Designing a minibinder for a RelE/ParE family toxin

The target is a type II toxin-antitoxin system RelE/ParE family toxin from Bacillota.

Target sequence: MGYKVESTRLAGQDLDEILNYMVKELGSPSAAVDFVDEVDSCYARLAEMPEMYEPCRDIRLKALGYRRAVIKNYVMIYKVVQSISTVFILRFFYGGRDYEKLL

Starting binder sequence: GTLVFKTDTTRIFIEPVEKDGRPKVRVTVILRVNEKGDEEEYVYYIPASEFSTNKLLEALAMGIHEANEKLGVNLSFTSILPLKRALKSQ

Backbone model:
């Protein structure tokens, strides 16, 4: 009953690239399905508790209100806009990537 | 068969059948593969004892993969998420 969770176009593209990798390169539709389940569970938790995951550590990103959640080997970057009760899913990155320079 | 999922680009049907003397579920995934509206059909048989929501999601992923590989198109795998949500709400 809480927040809406909205995915941006870029987040959708990032997610598609991850799923494509799992099906094509790993040969594992089951890994892709498992990842979607984890993402859906994460969205459900954010709808109820939008600030449950940590702010980004980078000072600039933290000042922008960006937060991060770890999902498997990936990091999901999101922002909470309280005035409209909405969580915006901004990006997904591979967790070993220096993604802070890409935001 | 029974229509269990429909979007502008995707339809999925299931039908209990007997195949090779064993009960199976026939999953038919129909995908729109270009802007002209051409459709491709992918059929998978899943043992009835193993059929589950996850197997249906995997069938969709397989259909998208097959279309992309065979036709050189770039259908998105993100439709798995709305299918998962549709099945969970039942």

Every structure and effect described here comes from computed predictions, not from measurement.

1. Is predicted binding lower or higher after changing the binder's His65 to Asn and Arg85 to His? Result: Higher. Asn65 keeps the contact with target Val23 but not Lys24, while His85 hydrogen bonds to target Asp40, which arginine only grazed. Either substitution could be responsible. This variant becomes the template, the design on which further substitutions are made.

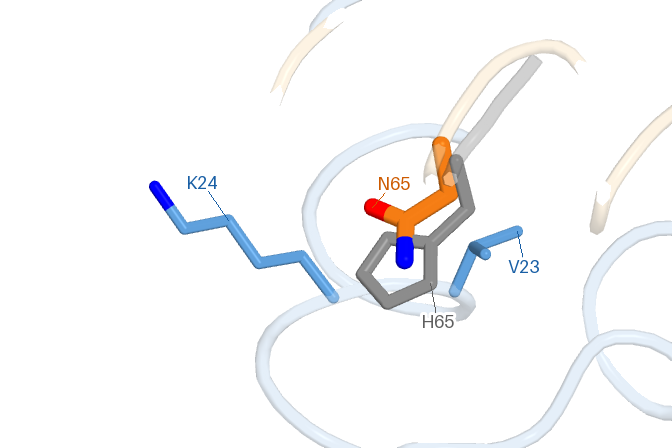
His65 to Asn beside target Val23 and Lys24, with the old side chain gray, the new one orange and target residues blue. Dashes in these pictures mark polar contacts in a single prediction; the text goes by what most predictions agree on, which may be fewer bonds.

2. How do Thr53 to Ile, Val73 to Ile and Ser79 to Ala affect the modelled bound state? Result: It is essentially unaltered, and the template stays. None of these positions, in helix 1, a loop and helix 2 respectively, touches the target consistently before or after.

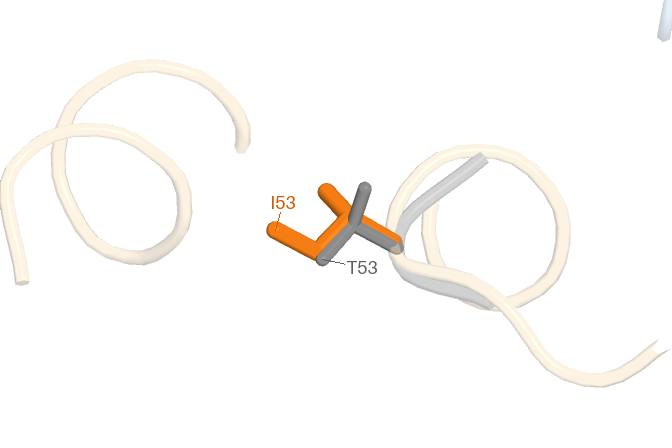
Thr53 to Ile, with no target residue near enough to draw.

3. What do Asn54 to Asp and Ala61 to Arg do to predicted affinity? Result: They reduce it sharply, and neither is kept. The variant cannot be placed reliably on the target. In the template, Ala61 on helix 1 lies just within reach of target Val23 and Pro29, so a long, charged arginine may not fit.

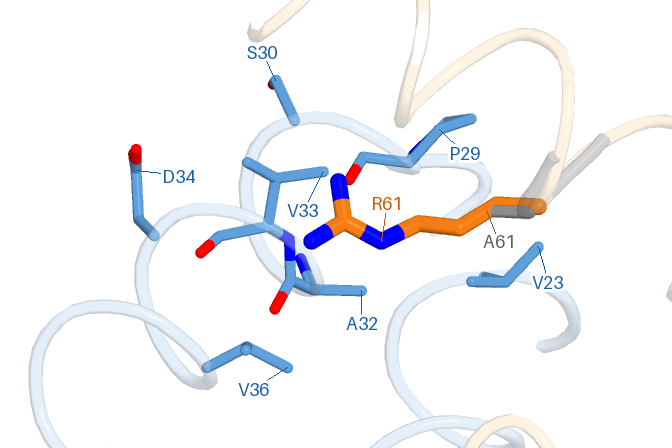
Ala61 to Arg, overlaid on the template's pose, near target Val23, Pro29 and Val33.

4. Does predicted binding rise or fall with Phe77 to Leu and Thr78 to Arg? Result: Neither; it is about the same, so the template stands. On helix 2, Leu77 still meets target Leu19, Asn20 and Val23 but loses the backbone hydrogen bond to Asp16. Arg78 keeps threonine's contacts with target Leu15 and Asp16, adding a salt bridge to Asp16 and a hydrogen bond to the Gly12 backbone. Gains and losses may cancel.

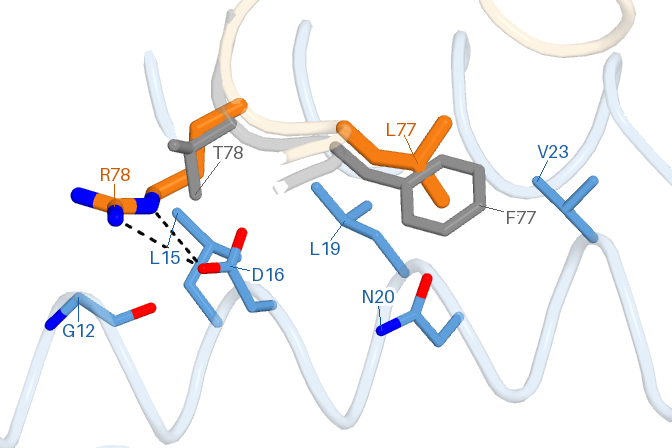
Phe77 to Leu and Thr78 to Arg against target Gly12, Leu15, Asp16, Leu19, Asn20 and Val23.

5. What is the impact of Glu58 to Tyr and Lys84 to Tyr on the modelled bound state? Result: It is greatly destabilised, and both are dropped. No dependable arrangement emerges. In the template, Glu58 rests against target Pro29 and Ser30, and Lys84 forms salt bridges with target Asp37 and Asp40. Tyrosine cannot supply that positive charge, though either substitution may do the harm.

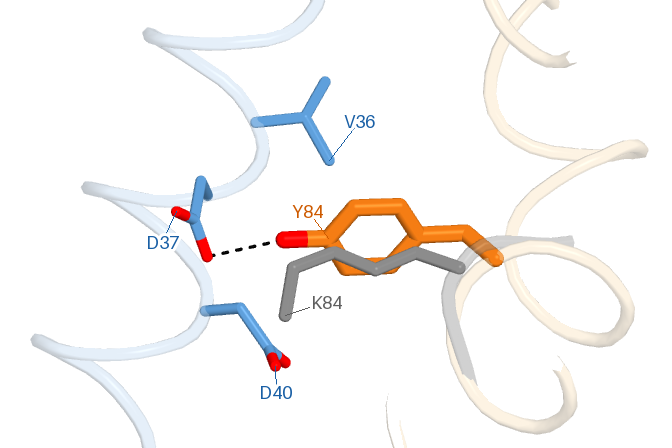
Lys84 to Tyr near target Val36, Asp37 and Asp40.

6. What happens to predicted affinity with Met62 to Lys, Ser76 to Pro and Ile80 to Leu? Result: It rises, making this the new template. Position 62 still touches target Pro29, and position 80 target Val36, which binder Lys84 now reaches too. Pro76 gives up serine's hydrogen bond to target Asp16, and several contacts with target Asp40 disappear. The contacts do not readily explain the gain; perhaps leucine fits better, or proline stiffens the loop before helix 2.

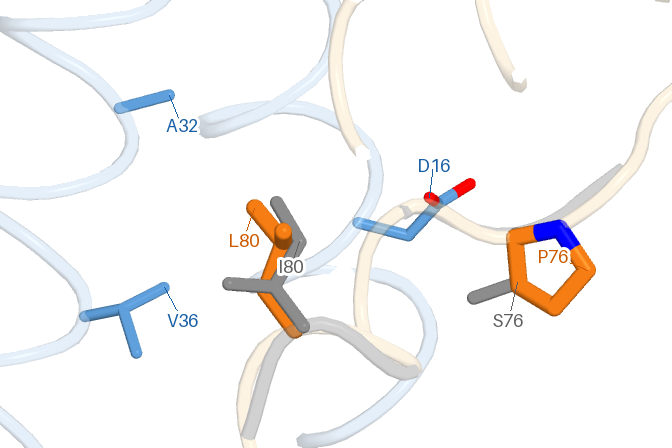
Ile80 to Leu and Ser76 to Pro with target Asp16, Ala32 and Val36.

7. Is binding expected to be weaker or stronger after Thr9 to Ile, Lys36 to Glu and Val73 to Ile? Result: Neither; it is much the same, and the template is retained. These binder loop positions make no lasting target contact with either set of side chains.

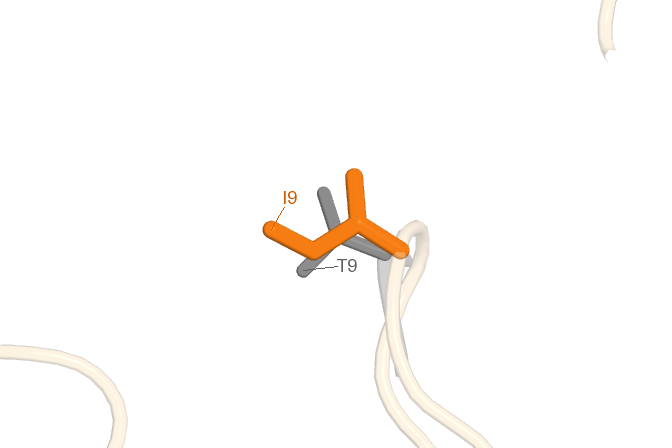
Thr9 to Ile, with no target residue in drawing range.

8. How does the modelled bound state respond to Phe77 to His and Leu81 to Lys? Result: It is strongly destabilised, so the template stays. The variant's placement is uncertain. Phe77 had covered target Leu19, Asn20 and Val23, and Leu81 had met target Val36. Polar or charged replacements probably suit this largely hydrophobic surface poorly.

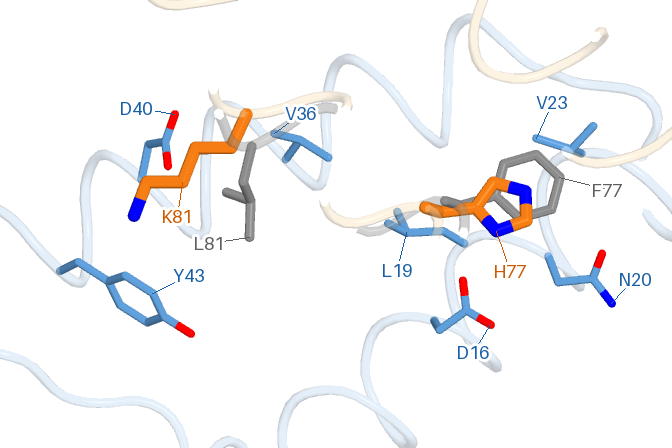
Phe77 to His and Leu81 to Lys near target Leu19, Val23, Val36 and Tyr43.

9. What do Leu80 to Ser, Leu81 to Lys and Lys88 to Tyr do to computed affinity? Result: They reduce it greatly, and none is carried forward. No reliable complex is predicted. The substitutions remove two leucines from target Val36 and the charge that paired with target Asp40, and their individual costs cannot be separated.

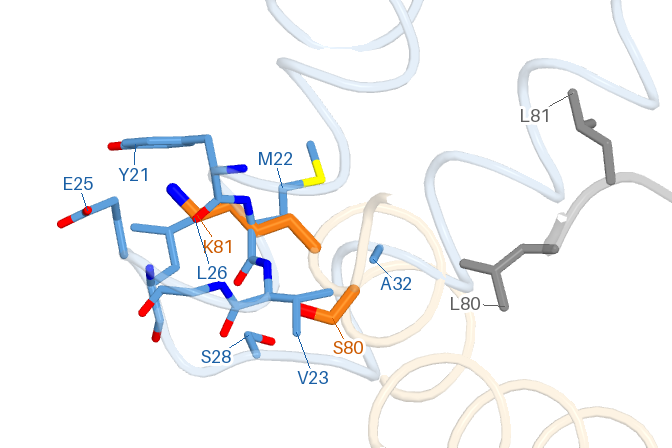
Leu81 to Lys and Leu80 to Ser, overlaid on the template's pose, with target residues including Tyr21, Met22, Val23 and Leu26.

10. Is predicted binding lower or higher after Glu58 to Tyr and Leu81 to Val? Result: Much lower, so the template holds. Tyr58 keeps target Pro29 but loses Ser30, the shorter Val81 only brushes target Leu15 and Val36, and binder Asn54 leaves target Val33. Looser packing along both helices is a plausible cause.

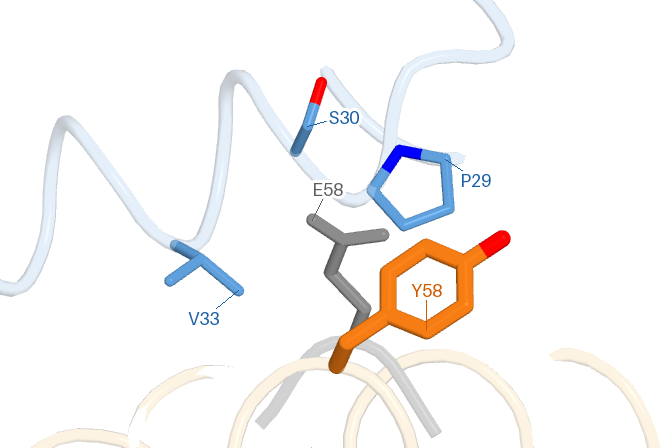
Glu58 to Tyr beside target Pro29, Ser30 and Val33.

11. How would you describe the effect of Thr10 to Ile, Asn54 to Asp and Lys88 to Glu on the modelled bound state? Result: It is about unaltered, as is the choice of template. Position 10 stays off the interface. Asp54 still touches target Val33 but sits near the like-charged Asp37, and Glu88 replaces a salt bridge to target Asp40 with likely repulsion. Binder Lys84 and His85 regain their bonds to that aspartate, perhaps compensating. Tolerance of Asp54 here points to Arg61 as the problem in variant 3.

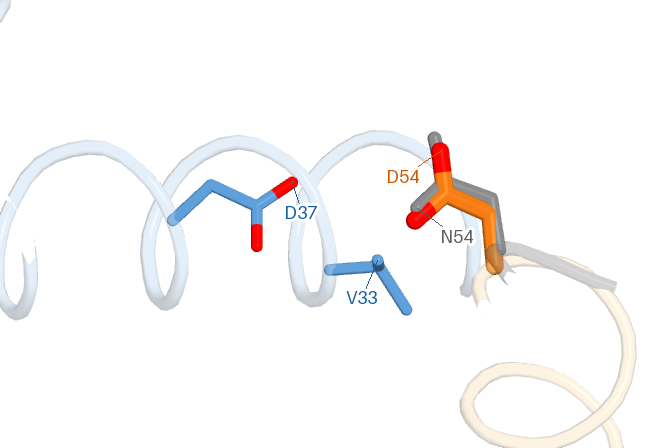
Asn54 to Asp near target Val33 and Asp37.

12. Where does predicted affinity go with Leu57 to Val and Glu58 to Val? Result: Far down, and both are discarded. Both valines touch target Val33, but position 58 lets go of target Pro29 and Ser30. Binder Asn54 and Lys84 also lose packing contacts. Short, branched valines may reach less far and support helix 1 less well.

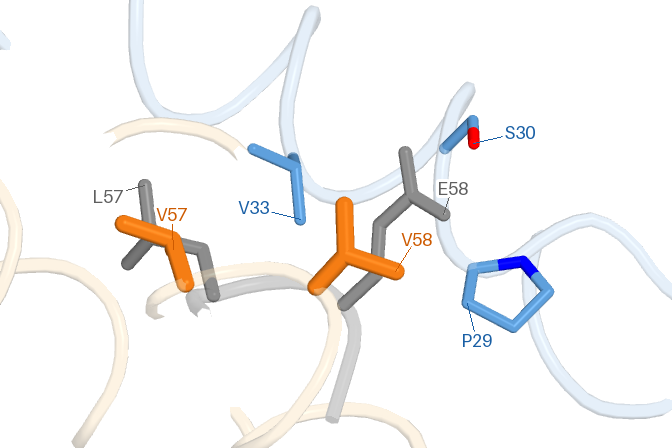
Glu58 to Val and Leu57 to Val with target Pro29, Ser30 and Val33.

13. Is computed binding weaker or stronger after Asn54 to His and His85 to Gln? Result: Stronger, and this variant becomes the template. His54 keeps target Val33, adds Ser30 and hydrogen bonds to Asp34. Gln85, like the histidine before it, only skims target Asp40, but binder Leu81 now rests against that residue. Neither substitution can take sole credit.

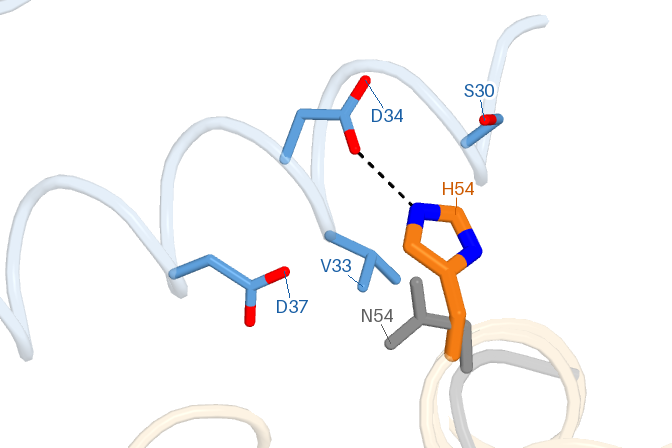
Asn54 to His among target Ser30, Val33, Asp34 and Asp37.

14. What is the impact of His54 to Asp, Gln85 to Arg and Lys88 to Glu on the modelled bound state? Result: It is destabilised, and the template remains. Asp54 loses target Ser30 and Asp34 and lies near Asp37, while Glu88 trades a salt bridge for proximity to target Asp37 and Asp40. New salt bridges from binder Arg85 and Lys84 to target Asp40 apparently do not make up for these changes.

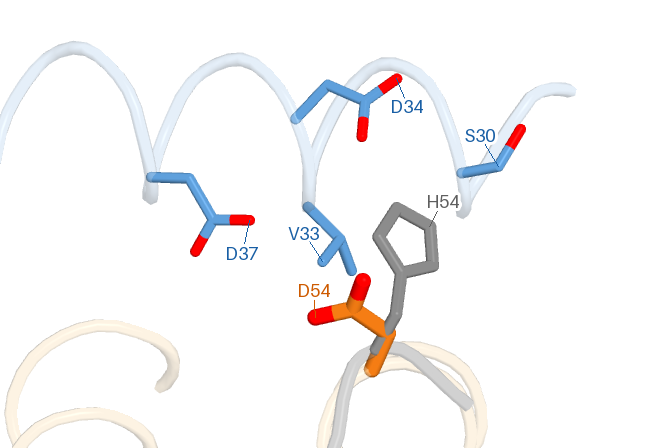
His54 to Asp facing target Ser30, Val33, Asp34 and Asp37.

15. What do His54 to Asn and Leu80 to Ile do to predicted affinity? Result: They reduce it steeply, so neither reversion is kept. Asn54 retains target Val33 but loses Ser30 and the hydrogen bond to Asp34. Ile80 touches target Val36 as leucine did, so the contacts reveal no cost there.

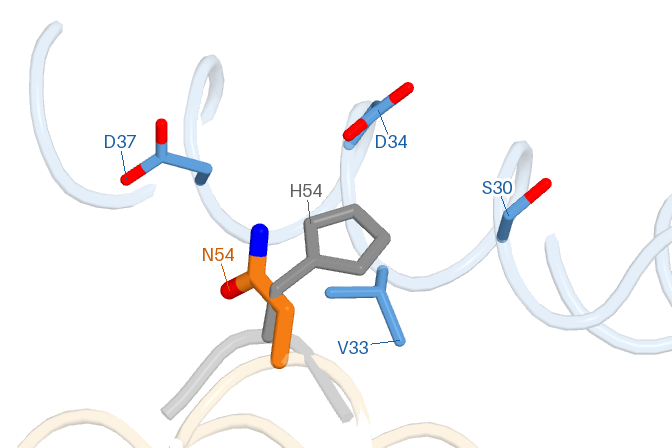
His54 to Asn beside target Ser30, Val33, Asp34 and Asp37.

16. Is predicted binding lower or higher after Phe5 to Trp, Val43 to Ile and His54 to Asn? Result: Neither; it is essentially the same, and the template stays. Binder strand positions 5 and 43 have no regular target contact. Asn54 again loses target Ser30 and Asp34, while binder Glu58 gains target Val33. Since Asn54 is tolerated here, Ile80 is the likelier cause of the drop in variant 15.

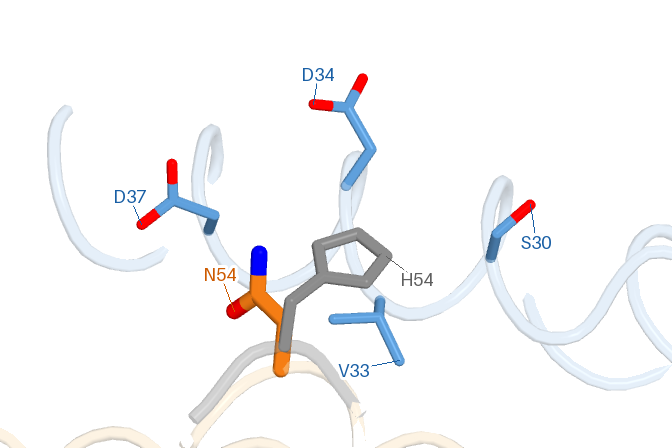
His54 to Asn with target Ser30, Val33, Asp34 and Asp37.

The best design is variant 13, predicted to bind far better than the start. It carries Asn54 to His, Met62 to Lys, His65 to Asn, Ser76 to Pro, Ile80 to Leu and Arg85 to Gln.

Final binder sequence: GTLVFKTDTTRIFIEPVEKDGRPKVRVTVILRVNEKGDEEEYVYYIPASEFSTHKLLEALAKGINEANEKLGVNLPFTSLLPLKQALKSQ

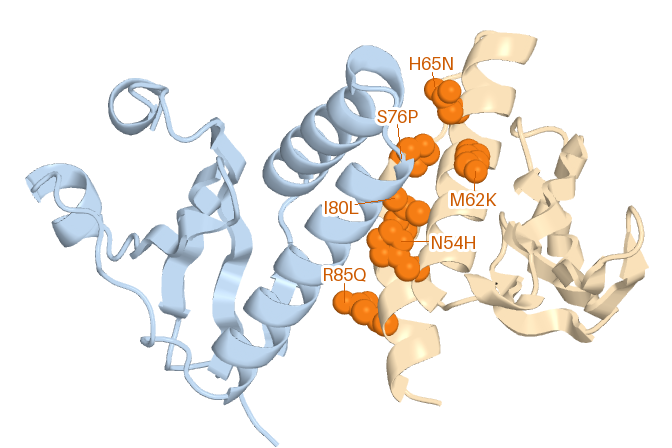
The whole final complex, with the target pale blue, the binder pale orange and side chains that differ from the start as orange spheres.

The predictions favor a hydrophobic centre on the binder: Leu57 against target Val33, Leu80 and Leu81 against target Val36, and phenylalanine or possibly leucine at 77 against target Leu19 and Val23. Around it they favor Glu58 beside target Pro29 and Ser30, and Lys84 facing the acidic target Asp37 and Asp40. The best design also pairs Glu69 with target Lys24, a contact never varied, and Lys88 with target Asp40, though position 88, like 54, tolerates some change.

Judging from combined substitutions, the predictions disfavor polar or beta-branched residues at binder positions 80 and 81, tyrosine or valine at 58, and a bulky arginine at 61. Acidic side chains near the target's aspartates bring no predicted gain and may carry a cost.